# Reading the interface of a minibinder for a Pyrobaculum nucleotidyltransferase domain

The target is a polymerase beta nucleotidyltransferase domain-containing protein from Pyrobaculum, or possibly one domain of it.

Target sequence: MTGALEGFPWERYGVRSALLFGSRAGRGVAVKGDWDIAVWPDPRDKYGDLVADLATRLGVREEQIDLVILDDETPCALVLEIAAGKPLYYRDLKEFLDVLYLYVNVCIDHFITLEKVGSWEAQVRRVWQS

The site is largely helical. Target residues L80, L93, L97, L100, Y101, V104 and I108 offer a nonpolar surface, with acidic D98 and D109 alongside and the stretch from A83 to P87 adjoining it. The binder has 73 residues and three helices.

Starting design: MSRRFSPEERERIRSALDSAFRSAFEGEDPPDSSGLIEVFASAASSENREDFREIVHEYFEDLKRWLEEQGRL

The two are predicted to dock like this:
């Protein structure tokens, strides 16, 4: 778990699970990009407050926080990247694993192999819009 | 009707799942998530898709059991 976010009050925003993914998930060499953070469920009207408070806690500008909501519209390539990320918070570990399994399992039916990492956004627009 | 993966293929799939999911709880950096994406792309789009679904379900149940054994669940 990332020490800078230790004790962060995720529950204040209605968040029950959070993961760090992307360049800051502890891969080492290229840890200089935005903070890619996924949350579940949707914080709804607290989204803006969550971004602002994460930025304050991390000592960065809000533009450096890329907050992604894990939900039914999340593209499958992104679901897998999130699910393989580093856990930041879970109110209940069993719930956390069940949520990850739920989204990963849905992707077994809906995943396509058109392109790899570099074009997953294009994949989303084509597959999930139908 | 989908076919089943060989024992060697099954072990390869489970190893990729371990690298992605179990390693996150062992405090080590996870491997490149692209390896997991490649396994899903290959296995989920194959004639073995239903066997893959069973492997993934079985894996998450095993992961929960492993965490229980660690006193973490």
């Amino acid at each position: 778990m990332t020490g800078a976010l230790e004790g962060f009050p995720w529950e204040r925003y209605g968040v029950r699970s959070a993961l760090l993914f992307g360049s800051r998930a502890g891969r080492g060499v290229a840890v200089k990009g935005d903070w890619d953070i996924a949350v579940w469920p949707d914080p709804r009207d607290k989204y803006g407050d969550l971004v602002a408070d994460l930025a304050t806690r991390l000592g960065v500008r809000e533009e450096q926080i890329d907050l992604v909501i894990l939900d039914d519209e999340t593209p499958c390539a992104l679901v897998l990247e999130i699910a393989a990320g580093k856990p930041l918070y879970y109110r209940d570990l069993k719930e956390f694993l069940d949520v990850l399994y739920l989204y990963v399992n849905v992707c077994i039916d809906h995943f396509i192999t058109l392109e790899k990492v570099g074009s997953w956004e294009a994949q989303v627009r084509r597959v999930w819009q139908s | 009707m989908s076919r089943r993966f060989s024992p060697e293929e099954r072990e390869r799939i489970r190893s990729a799942l371990d690298s992605a999911f179990r390693s996150a709880f062992e405090g080590e950096d996870p491997p490149d998530s692209s390896g997991l994406i490649e396994v899903f792309a290959s296995a989920a789009s194959s004639e073995n898709r239903e066997d893959f679904r069973e492997i993934v379900h079985e894996y998450f149940e095993d992961l929960k059991r492993w965490l229980e054994e660690q006193g973490r669940l």

All structures here are models, and every statement about binding is a prediction drawn from a computed interface, not a measurement. Each mutant carries several binder substitutions and is compared with the current lead, initially the starting design.

## The nonpolar face

What happens with A20M, A24V, F40M and K64R?

The predicted effect is strongly negative. In the lead, F40 on the binder's second helix lies against target L80, V104 and I108, A20 and A24 meet target A84 and P87, and K64 forms a salt bridge with target D98. The mutant cannot be placed reliably, so its contacts offer no explanation.

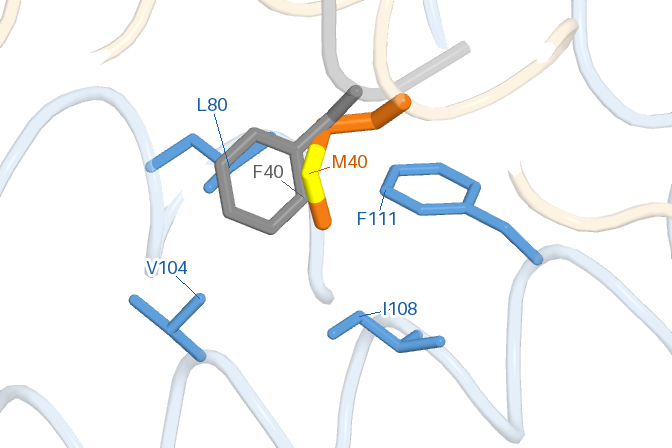
F40M near target L80, V104 and I108, with the old side chain gray, the new one orange and target residues blue. Each close-up shows one of several predicted models, with close polar atoms joined by dashes; a bond that most other predictions lack is treated as absent in the text.

How do F25R, L67M and E68A fare?

This mutant scores far below the lead. F25, on the first helix, covers target P87, L93, F96 and L97, whereas arginine keeps only P87. A charged group probably suits this greasy patch poorly. M67 still reaches target L93, and position 68 makes no lasting contact.

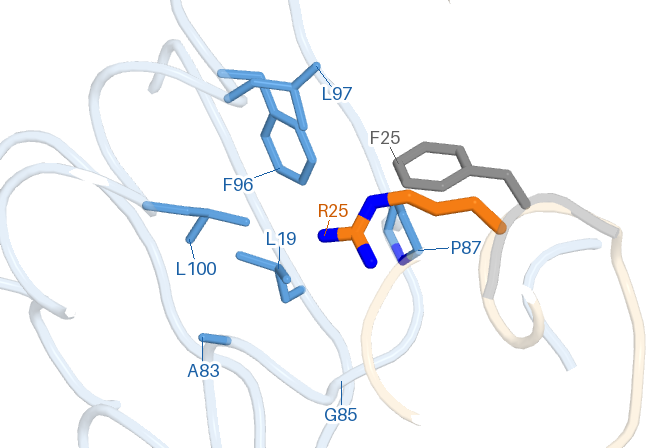
F25R with target P87, F96 and L97.

What do P30D, H57Y, F60Y and L73V do?

Predicted binding is much weaker. Both third-helix tyrosines retain contact with target Y101, and D30 meets target R27, but the shorter V73 loses target K94 and only grazes L93. Burying Y60's hydroxyl beside target L97 and L100 may also be costly.

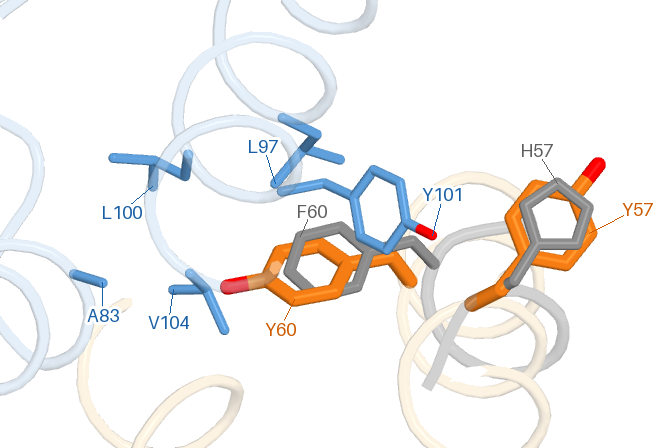
F60Y and H57Y with target L97, L100 and Y101.

What follows from F40W, R49I, F60Q and L63N?

The mutant badly underperforms in silico. The binder shifts, W40 trades target V104 and I108 for F111, and I49 also leaves I108. Q60 loses target L100. New hydrogen bonds, from Q60 to target N105 and N63 to target Y101, apparently cannot replace the lost nonpolar packing.

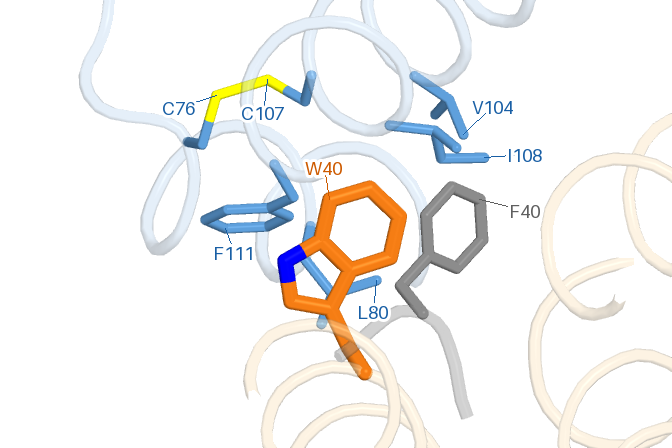
F40W among target L80, V104, I108 and F111.

What about F40L, E61D and R72L?

They are predicted to diminish binding sharply, and no dependable pose emerges. Of the original residues, only F40 has substantial target contact, so the suspicion is that leucine underfills the space its ring occupies.

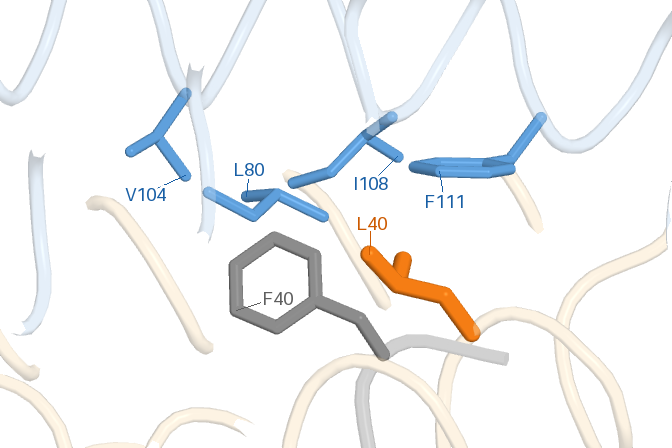
F40L beside target L80, V104 and I108.

How does the design respond to F25D, E38I, F52W and L67A?

It scores far below the lead, with its placement uncertain. Aspartate puts a charge where F25 meets nonpolar target residues, alanine shortens the side chain resting on target L93, and tryptophan enlarges the one against target I108. Any of these could be responsible.

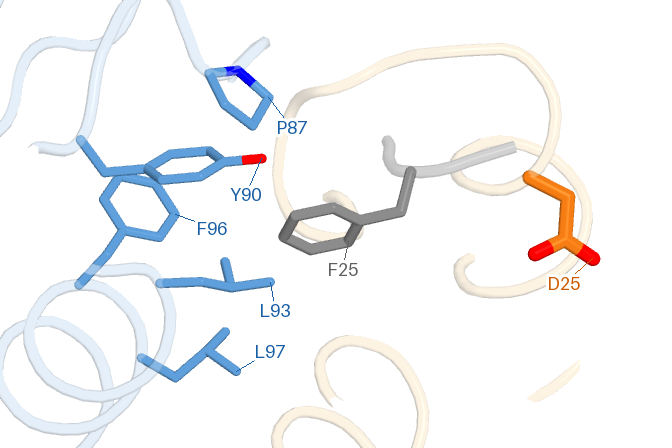
F25D, laid onto the earlier design's pose, with target P87, L93, F96 and L97.

What is the effect of I37M, V56H and L73K?

The predicted effect is heavily negative. In the lead, I37 touches target L80 and F111, V56 touches Y101 and I108, and L73 touches L93 and K94. Polar replacements at 56 and 73 may spoil that packing, though the model is too uncertain to show it.

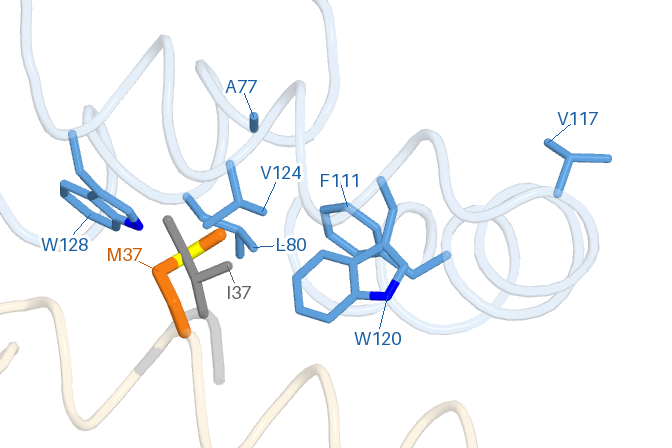
I37M near target L80, F111 and W120.

## The rim and the binder's loops

What comes of F21L, D29N and A41M?

Predicted binding is essentially unchanged, and the lead stays. L21 keeps the contact with target A83, the loop residue N29 loses target G26, and M41 reaches target W120 instead of F111. These changes may be minor or may offset one another.

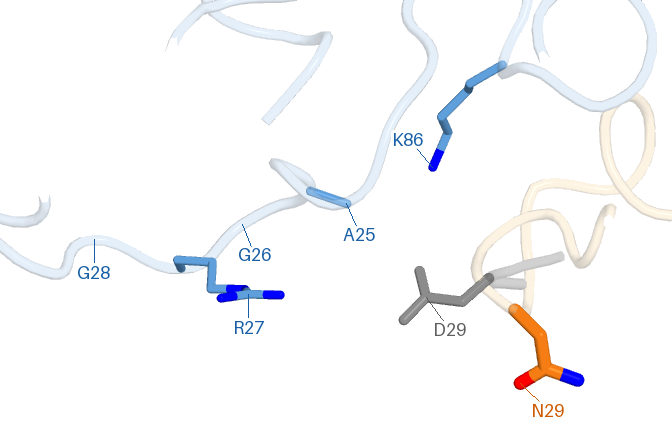
D29N beside target G26 and R27.

How do D32S, A44S, H57R and R72Q compare?

This mutant outperforms the lead in silico and replaces it, carrying all four substitutions forward. S44, on the second helix, settles against target I108, which alanine only brushes, and binder F21 gains target L100. R57 keeps target Y101, while positions 32 and 72 contribute little contact. Closer packing may explain the gain, but no substitution is isolated.

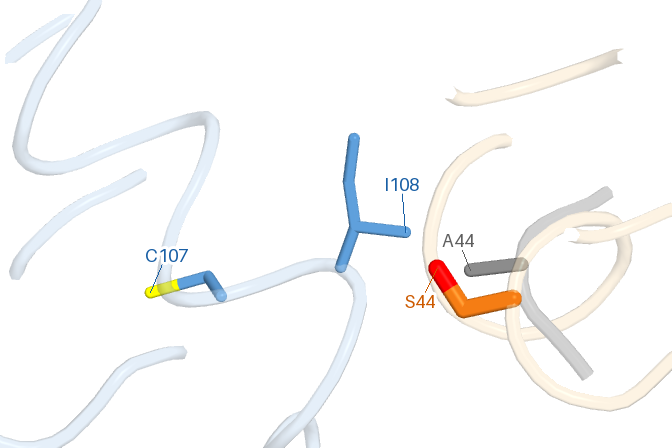
A44S next to target C107 and I108.

What happens with P7A, S42A, Q70N and Q72L?

Predicted binding is far weaker. None of these positions does more than skim the target, yet binder F21 loses target L100 and S44 loses target I108. The effect may be indirect, since the substituted residues' own contacts do not explain it.

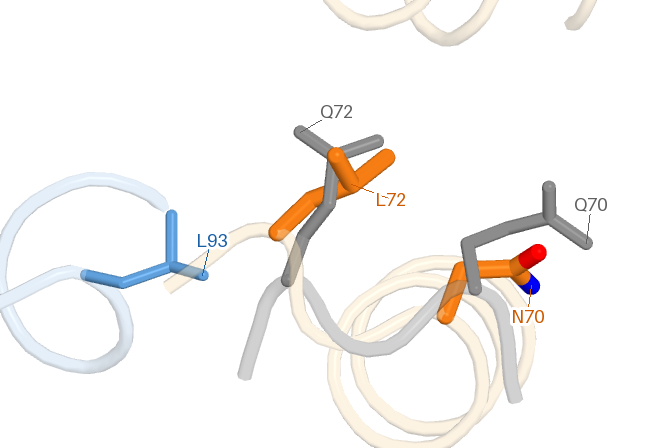
Q72L and Q70N near target L93.

What do M1P, A24W and A41I bring?

They are predicted to boost binding, and this mutant becomes the current lead. Where A24 touches only target P87, tryptophan spreads over G85, K86 and P87 and hydrogen-bonds to the backbone of A84 and G85. I41 meets target W120 instead of F111, and P1 makes no steady contact. The pose shifts, and binder L36 leaves target L80. W24's mix of broad ring and hydrogen bonding is a plausible contributor, though not tested alone.

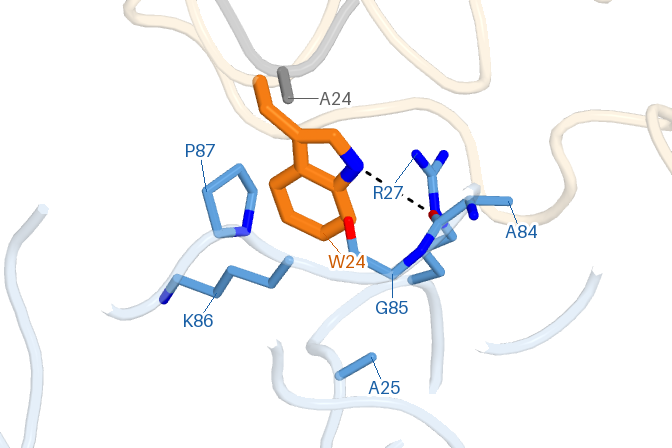
A24W with target A84, G85, K86 and P87.

## Along the three helices

What results from R12K, F21M, R49A and F60N?

The mutant falls far below the lead in silico and has no trustworthy pose. It removes two rings that meet target L100, F21 and F60, and trims R49 where it lies on target I108. Lost nonpolar coverage is a likely cause.

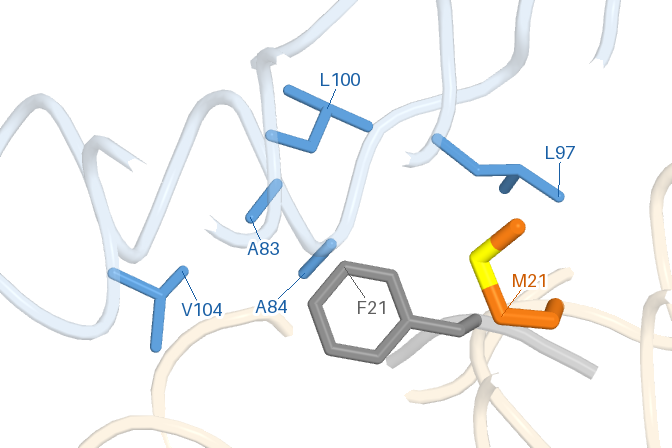
F21M near target A83 and L100.

How do S23G, E38R and S45R fare?

The predicted effect is negative. Positions 23 and 38 have no stable target contact before or after, and R45 merely brushes target F111 and E115. The contacts say little, although glycine could destabilize the first helix.

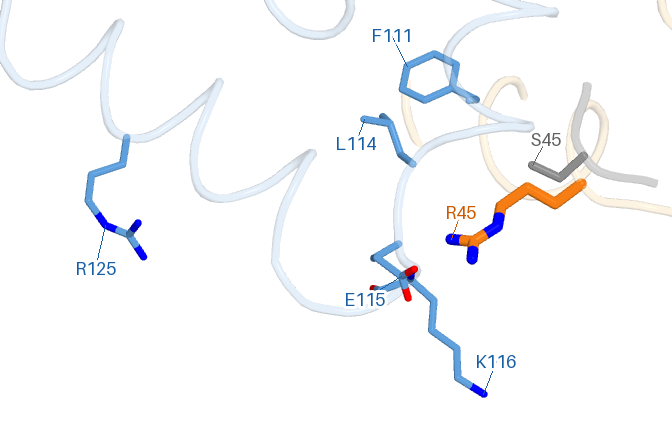
S45R near target F111 and E115.

What about I13L, I41K, F52W and F60Y?

Predicted binding drops steeply, and the binder's position is unresolved. Lysine brings a charge to the position facing target W120, while larger aromatics replace the rings against target I108, L100 and Y101. Both F52W and F60Y also appear in earlier low-scoring mutants, always with other substitutions.

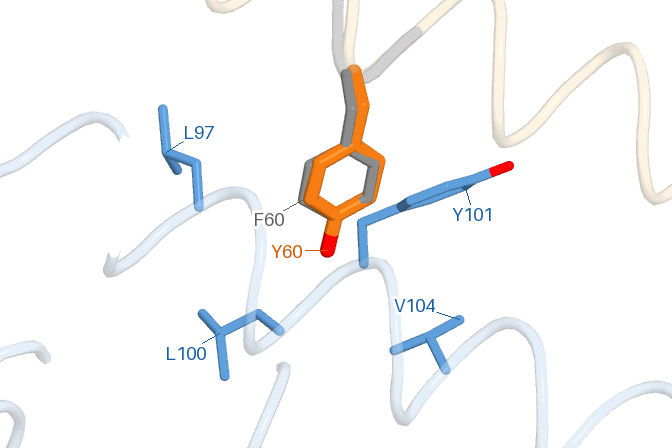
F60Y with target L100, Y101 and V104.

What do W24Q, F40Y, S44F and F52M do?

This mutant underperforms in silico by a wide margin. Q24 still hydrogen-bonds to the target backbone, at A83 and G85, but packs only against P87. Y40 bonds to the backbone of target V104, F44 trades target I108 for F111 and W120, and M52 stays on I108. Hydrogen bonds seem insufficient to offset the altered packing.

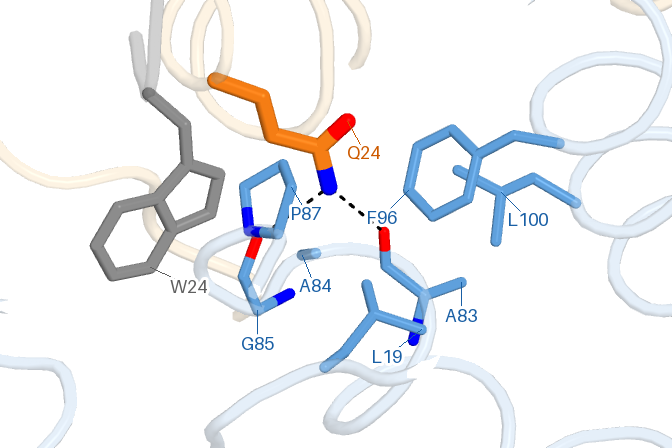
W24Q with target A83, G85 and P87.

## Peripheral positions

What is the effect of F5Y, E28L and Q72R?

The mutant scores about level with the lead, which is retained. These loop positions make little or no target contact in either form, consistent with tolerance, although binder S44 loses target I108.

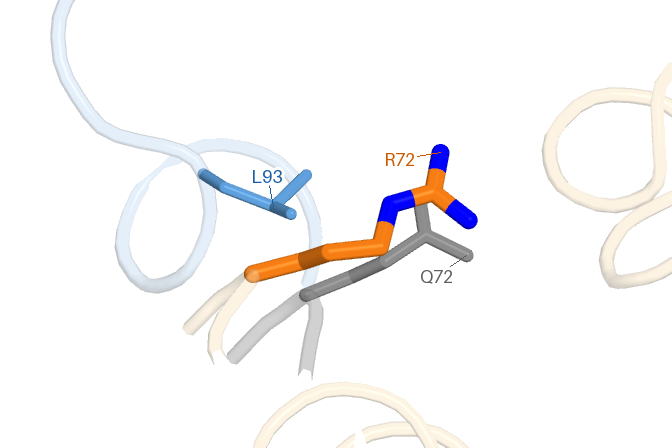
Q72R near target L93.

How do S23G, P31A, S33A and Q72R compare?

Predicted binding is weaker. A33 gains target E81, and A31 grazes target A84 instead of R27, but binder W24 loses its hydrogen bond to A84 and F25 loses target Y90. Introducing glycine and removing proline may loosen the first helix and its adjoining loop.

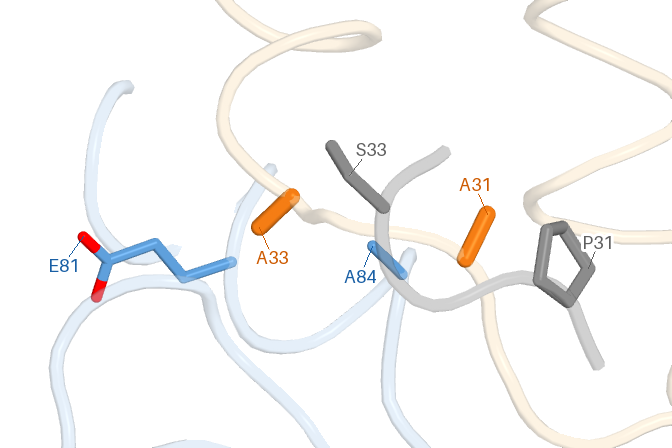
S33A and P31A with target E81 and A84, the old binder laid onto the new pose.

## What the target wants

The best design combines D32S, A44S, H57R and R72Q with M1P, A24W and A41I. It scores above the start and has a confidently modelled interface.

Final design: PSRRFSPEERERIRSALDSAFRSWFEGEDPPSSSGLIEVFISASSSENREDFREIVREYFEDLKRWLEEQGQL

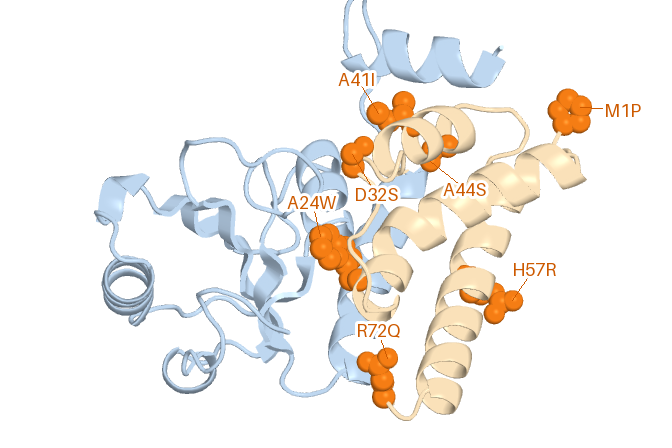
The whole final complex, with the target pale blue, the binder pale orange and side chains that differ from the start as orange spheres.

The predictions favor a broad nonpolar face built on phenylalanines: binder F40 against target L80, V104 and I108, F60 against L100 and Y101, F25 against Y90 and L93, and F52 against I108. Every mutant replacing one of these scores far lower, though each carries other substitutions too.

Around that core, the predictions favor tryptophan at binder position 24 along target A84 to P87, nonpolar side chains at 21, 37, 41, 56, 67 and 73, and a small one at 44. Binder R53 and K64 supply positive charges for target D109 and D98.

They argue against charges on the nonpolar patches, resizing the core rings, trading packing for hydrogen bonds, and probably glycine in the first helix, even where it makes no target contact.